# Designing a minibinder for leucine-responsive regulatory protein

The target is leucine-responsive regulatory protein from Actinomycetes.

Target sequence: MELDELDRAILRELQKDARRTNRDLAAAVGVAPSTSLERVRSLRERGVLRGYRAEVDLEAIGRGIQAMISVRIRPPSRRNIEAFREWAARLPDTVGVFVTSGNKDFLLHVAVPDTDGLYAFVIDRLTERPEVADVETSVVYEHVRAPAIEPVRPPRPHTGDRGRGSRPG

Starting binder sequence: SEEIRRVIKIFEELLKENPNMPKVLREFAERFLKVLKKIDRDGTPRQKRMALSLFKDFLRDFRAYLKRNQ

Predicted starting complex, target first:
Amino acid sequence: MELDELDRAILRELQKDARRTNRDLAAAVGVAPSTSLERVRSLRERGVLRGYRAEVDLEAIGRGIQAMISVRIRPPSRRNIEAFREWAARLPDTVGVFVTSGNKDFLLHVAVPDTDGLYAFVIDRLTERPEVADVETSVVYEHVRAPAIEPVRPPRPHTGDRGRGSRPG
Amino acid sequence: SEEIRRVIKIFEELLKENPNMPKVLREFAERFLKVLKKIDRDGTPRQKRMALSLFKDFLRDFRAYLKRNQ
Repeated sequence: MELDELDRAILRELQKDARRTNRDLAAAVGVAPSTSLERVRSLRERGVLRGYRAEVDLEAIGRGIQAMISVRIRPPSRRNIEAFREWAARLPDTVGVFVTSGNKDFLLHVAVPDTDGLYAFVIDRLTERPEVADVETSVVYEHVRAPAIEPVRPPRPHTGDRGRGSRPG
Repeated sequence: SEEIRRVIKIFEELLKENPNMPKVLREFAERFLKVLKKIDRDGTPRQKRMALSLFKDFLRDFRAYLKRNQ
């Protein structure tokens, strides 16, 4: 999926502040408002811009403890994997679910009110699932999130490739 | 069970022997001790096994703390 420099600038600005008006966005990236409006629509239609979400402070909403919980499923049948994934994703404390390779099958990102909440999640909630065999819990002390994720840039032409003809474009 | 009561005793000694433990680790240990006592009294076998798993995770974190402060 090819993104030009305008697409990149629009994506960067929207990741920083998705609530700005289209007029302010256009000014920030140096184009006419009709141009930025069309490009945002195109990015959404292409599935590059998948939507907007509010970012909340988990501690401010009463979820002061975060943890990553690795879970091994036994037997690791497709039915058990799918059932656990669906169940875990619906729990109110679950921030995210990763289906992973390796020794464990899942990595759960959870946010609970306090240490009692963490213990209840691990001891009480996870034991509701007979397929849960092993669990490993790591408390998250800090989660640093990049303010904007840049699209990958095409690699620079290698010196040995100078005879390939004109560049695309 | 016998293993849970052993873990309770280990935690009680750990708290007594480490008065300078970081507040985060101390809070986890103190709250966990309360949970262990409840699980010992009222827990199902699966809850007891899960509590023992959490004990291993706490010891891993405490060992890491000791390594960083040597």

All structures and binding effects described here are predictions from computer models, not measurements.

## The binder's second and third helices

Trial 1 changes the binder's F to S at position 28 and D to G at position 57. The predicted effect is strongly unfavorable. F28, in helix 2, packs against the target's T115 and V139, while D57, in helix 3, hydrogen-bonds to the target's T137 backbone. The variant has no reliable docked arrangement, perhaps because serine offers little packing and glycine destabilizes helices.

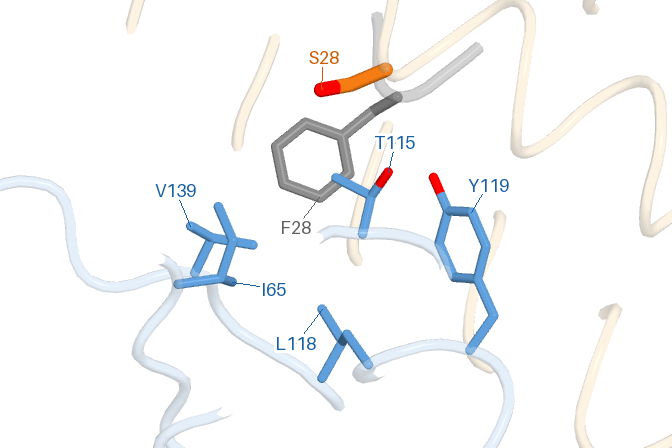
F to S at position 28 near target T115, Y119 and V139, with the old side chain gray, the new one orange and target residues blue. These views use one predicted model apiece and draw its polar contacts as dashes; the text goes by what most predictions agree on, which may be fewer bonds.

Trial 2 changes R to Y at position 31 and A to Q at position 51. Modelled with the target, this variant appears a much weaker binder, with no dependable placement. Tyrosine cannot reproduce R31's salt bridge to target D116, and glutamine may be too large where A51 meets target I123.

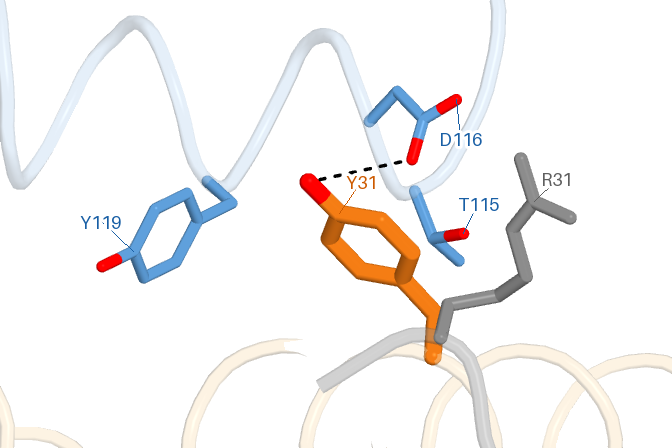
R to Y at position 31 beside target T115, D116 and Y119.

Trial 3 combines Q to S at position 47, D to L at position 57 and R to H at position 60. Grafting these onto the working design, still the starting sequence, is predicted to loosen its grip greatly. The original residues supply polar links: Q47 to target D124, D57 to the T137 backbone, and R60 to E136. Shorter or nonpolar replacements may forfeit these, though the variant's own contacts are unresolved.

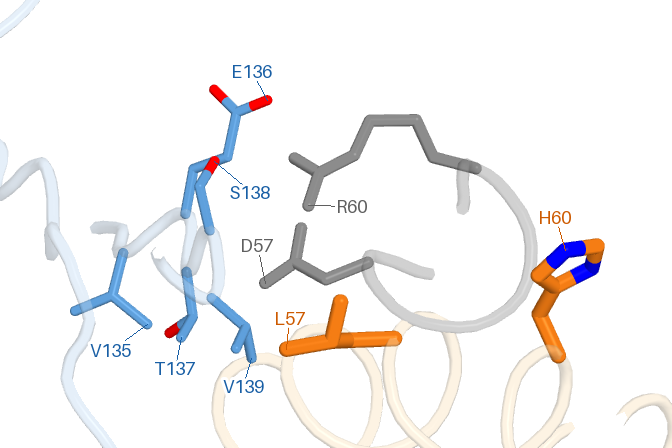
D to L at position 57 and R to H at position 60 along target V135 to V139.

Trial 4 changes M to I at position 50, D to Y at position 57 and R to Y at position 60. The model suggests far looser binding and settles on no clear complex. M50 lies against target V122, I123, T127 and V135. Branched isoleucine may fit there less easily, while the tyrosines put bulky rings where charged groups meet the target's strand.

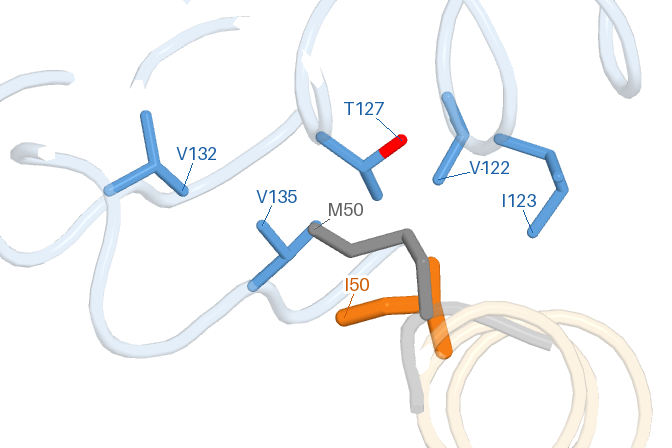
M to I at position 50 among target V122, I123, T127 and V135.

## The Y119 surface and the neighboring I123 patch

Trial 5 changes V to L at position 24 and F to L at position 28. Predicted affinity turns out about the same, and the working design stands. L24 reaches target Y141, which V24 does not steadily touch. L28 preserves the packing on target T115 and V139 and the backbone hydrogen bond to Y119, suggesting that an aromatic ring is dispensable here.

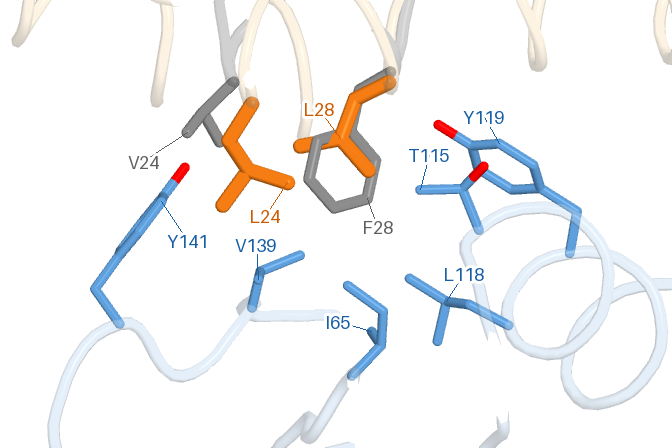
V to L at position 24 and F to L at position 28 near target T115, Y119, V139 and Y141.

Trial 6 brings together Q to H at position 47, M to R at position 50 and D to N at position 57. The computed effect is severely unfavorable, leaving the binder's placement uncertain. Arginine would push a charge into the largely hydrophobic patch that M50 covers, a plausible cost. Disturbing the hydrogen bonds from Q47 to target D124 and from D57 to T137 could also contribute.

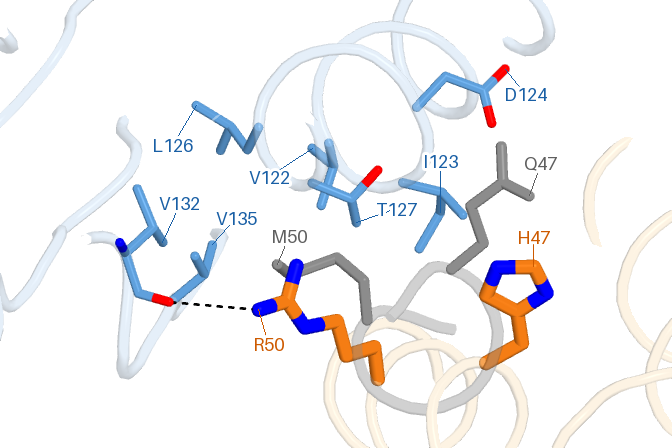
M to R at position 50 and Q to H at position 47 near target V122, I123, D124 and T127.

Trial 7 changes F to L at both positions 28 and 32. In the modelled complex this variant looks a stronger binder, and it becomes the working design. L32 takes over the packing on target Y119, while L28 keeps its Y119 backbone bond and V139 contact but leaves T115. The binder's R31 now packs on Y119 and its V24 on Y141, although S53 loses a hydrogen bond to the V135 backbone. The smaller side chains may let helix 2 settle more comfortably, but neither edit is tested alone.

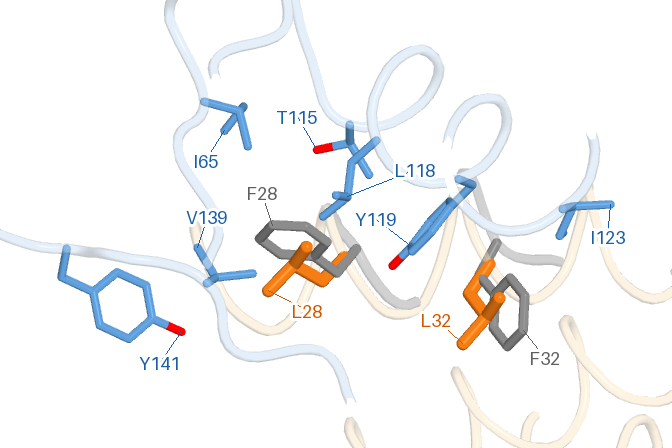
F to L at positions 28 and 32 near target T115, Y119, V139 and Y141.

Trial 8 changes A to W at position 51, S to D at position 53 and L to Q at position 54. Adding these edits is predicted to weaken the working design's hold sharply, and no convincing complex forms. L54 nestles among target Y119, V122, I123 and T137, a setting that probably disfavors polar glutamine. A51 and S53 only graze target I123 and V135, respectively, yet may lack room for a large ring or a charge.

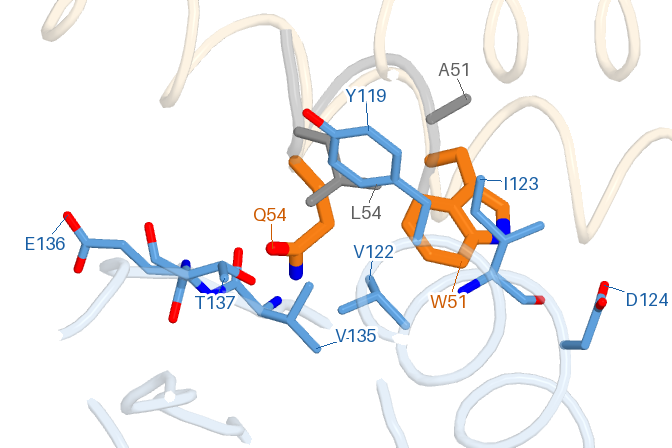
L to Q at position 54 and A to W at position 51, overlaid on the earlier design's pose near target Y119, V122 and I123.

## The target's strand and adjoining helix

Trial 9 changes E to Q at position 27 and R to F at position 60. The modelling points to much looser binding, without a well-defined arrangement. E27 merely brushes target T115, whereas R60 forms a salt bridge with E136 and hydrogen bonds to S138 and the T137 backbone. A phenyl ring can supply none of these bonds, which may explain the loss.

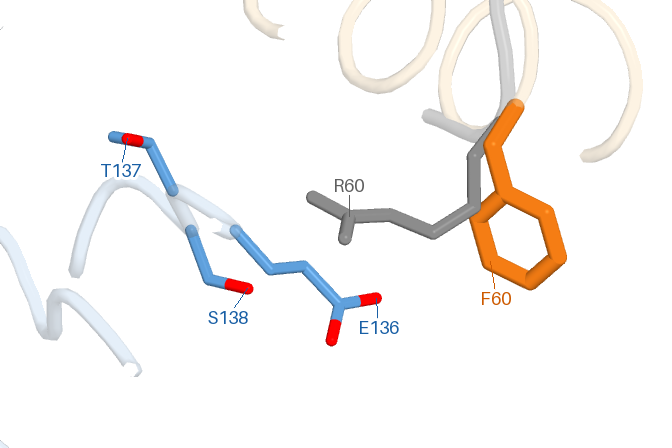
R to F at position 60 beside target E136, T137 and S138.

Trial 10 combines R to K at position 49, M to F at position 50 and K to R at position 56. Computed affinity comes out higher, and all three edits enter the working design. Positions 49 and 56 previously have no lasting target contact. Now K49 bonds to the target's A133 backbone and pairs with D134, while R56 bonds to the V135 backbone. F50 gives up I123 but adds L126 and V132, retaining V122, T127 and V135. Broader hydrophobic coverage and new strand bonds may both help.

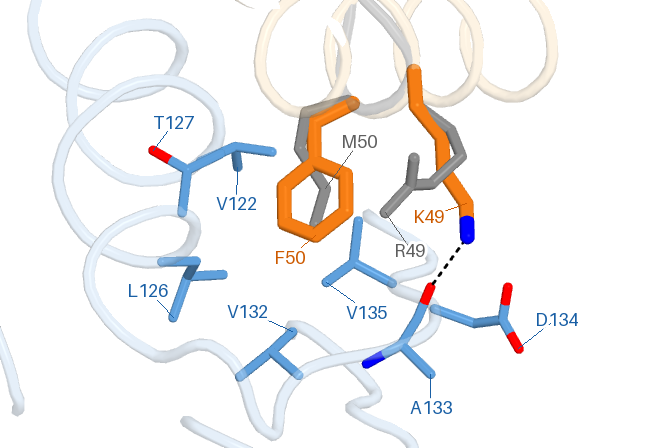
M to F at position 50 and R to K at position 49 near target L126, V132, A133 and D134.

Trial 11 changes I to L at position 39, Q to V at position 47 and R to E at position 60. The prediction is highly unfavorable. L39 loses I39's contact with target I123, and V47 touches T127 instead of I123 and D124. The binder's R46 also loses its packing on T127, as does A51 on I123. E60 keeps none of R60's bonds, plausibly because target E136 repels it.

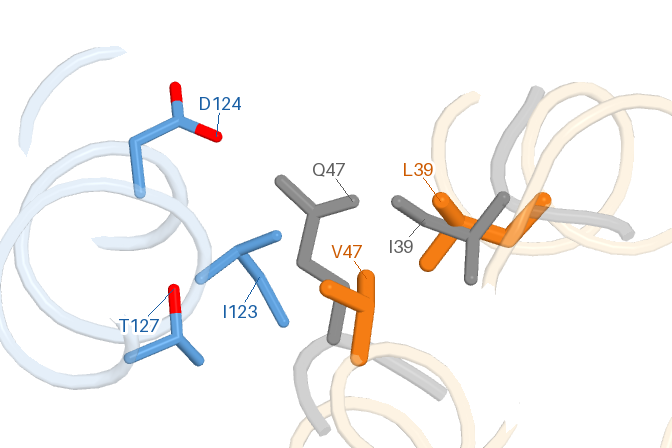
Q to V at position 47 and I to L at position 39 near target I123, D124 and T127.

Trial 12 changes L to E at position 32 and D to N at position 57. Once modelled, the variant seems a far weaker binder. N57 removes a negative charge close to target E136 and keeps the T137 backbone bond, but loses D57's packing on both residues. E32 hydrogen-bonds to target Y119 instead of packing on it. The binder's L28 and R31 also lose their Y119 contacts, although its F55 gains one. Relieving repulsion apparently cannot offset these disruptions.

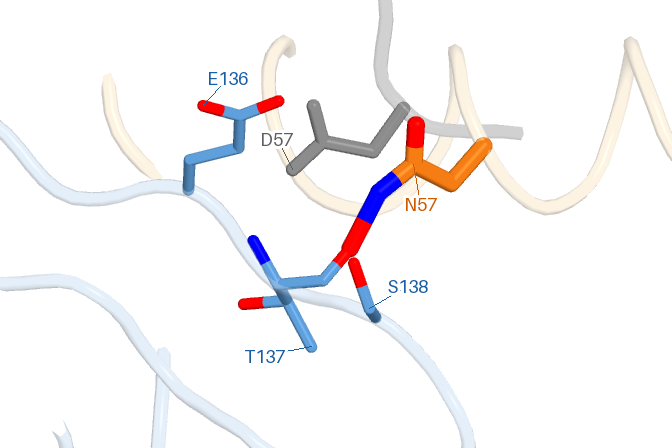
D to N at position 57 beside target E136, T137 and S138.

## The hydrophobic center and the adjacent loop

Trial 13 changes E to S at position 27, L to W at position 54 and R to I at position 56. Together they are expected to loosen the working design's grip substantially, and no trustworthy complex emerges. E27 has little target contact to lose. Tryptophan may overfill L54's site by target Y119 and V122, and isoleucine cannot make R56's side-chain bond to the V135 backbone.

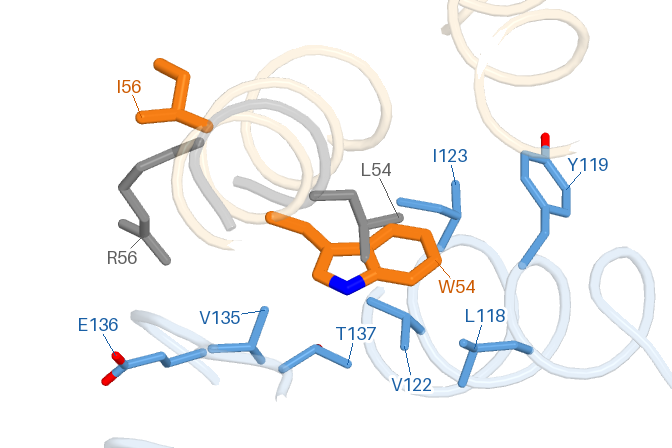
L to W at position 54 and R to I at position 56 near target Y119, V122, I123 and V135.

Trial 14 changes L to W at position 28 and F to I at position 50. The modelled complex indicates looser binding, a clear but not drastic decline. W28 adds packing on target I65, T115, L118, Y119 and V139. However, I50 loses F50's reach to L126 and V132 while picking up I123, and the binder's K49 loses its salt bridge to D134. Extra contact at one site need not improve the whole interface.

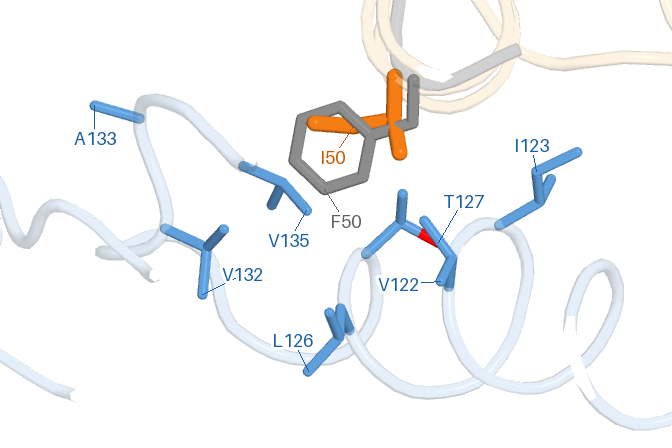
F to I at position 50 among target V122, I123, L126, V132 and V135.

Trial 15 combines R to K at position 46, Q to N at position 47 and L to I at position 54. Predicted affinity falls steeply. K46 retains R46's bonds to the target's R129 and V132 backbone. N47 trades the D124 bond for bonds to T127 and the I123 backbone, I54 loses target T137, and the binder's A51 leaves I123. These modest shifts do not fully explain so large a drop.

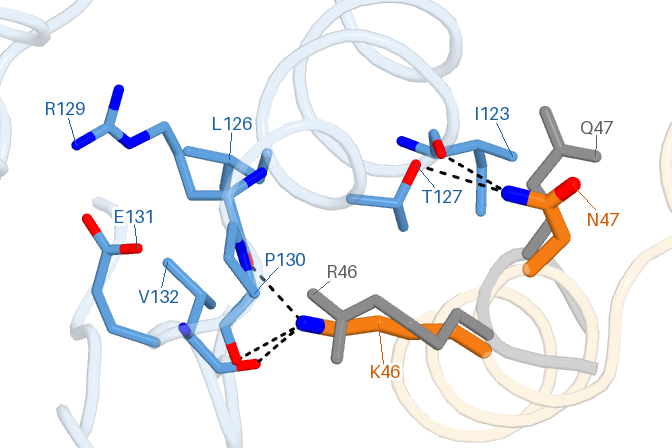
R to K at position 46 and Q to N at position 47 near target I123, T127, R129 and V132.

Trial 16 changes R to W at position 46 and A to L at position 51. The computed effect is very unfavorable, with no credible binding position. Tryptophan is unlikely to reproduce R46's hydrogen bonds to the target's loop at R129 and V132, and leucine may crowd I123 where A51 fits.

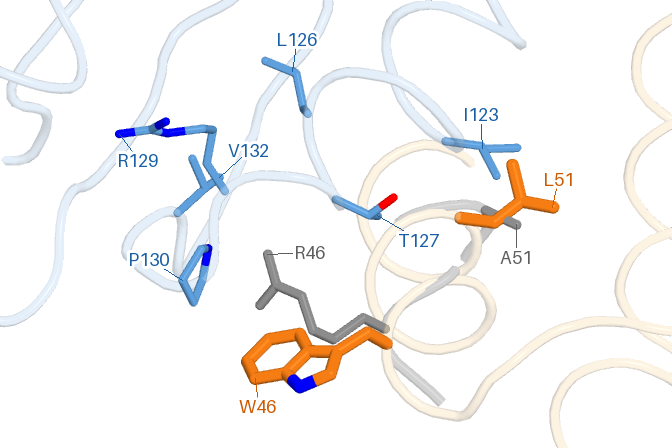
R to W at position 46 and A to L at position 51, overlaid on the earlier design's pose near target I123, R129 and V132.

## What the target wants from a binder

The best design is that of trial 10, with a confidently modelled interface and predicted binding far better than the start. It carries F to L at positions 28 and 32, R to K at position 49, M to F at position 50 and K to R at position 56.

Final binder sequence: SEEIRRVIKIFEELLKENPNMPKVLRELAERLLKVLKKIDRDGTPRQKKFALSLFRDFLRDFRAYLKRNQ

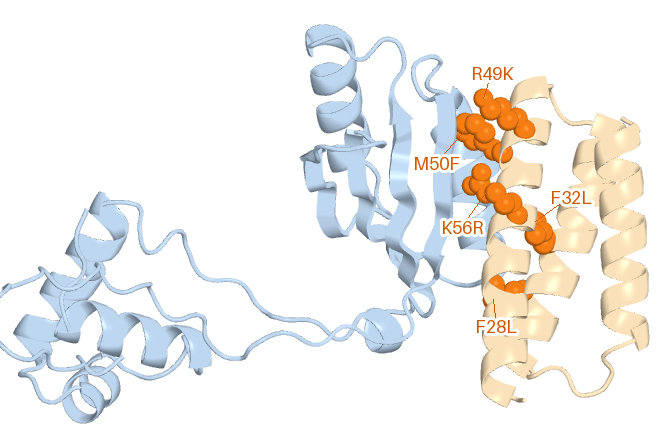
The whole final complex, with the target pale blue, the binder pale orange and side chains that differ from the start as orange spheres.

The predictions favor hydrophobic coverage of the target's helix: binder L28, L32 and V35 around Y119, I39 and a small A51 against I123, L54 beside V122, and an aromatic F50 reaching L126 and V132.

Around this center, they favor long polar side chains. Binder R31 pairs with target D116, Q47 bonds to D124, and R46 holds the loop backbone. K49, R56 and R60 follow the strand from A133 to S138, joined by D57 despite its proximity to acidic E136.

Because edits always come in groups, individual preferences remain inferences. The predictions disfavor charged or polar residues at binder positions 32, 50 and 54, added bulk at 51 and 54, and giving up the side chains that bond to the target's loop and strand, especially R60.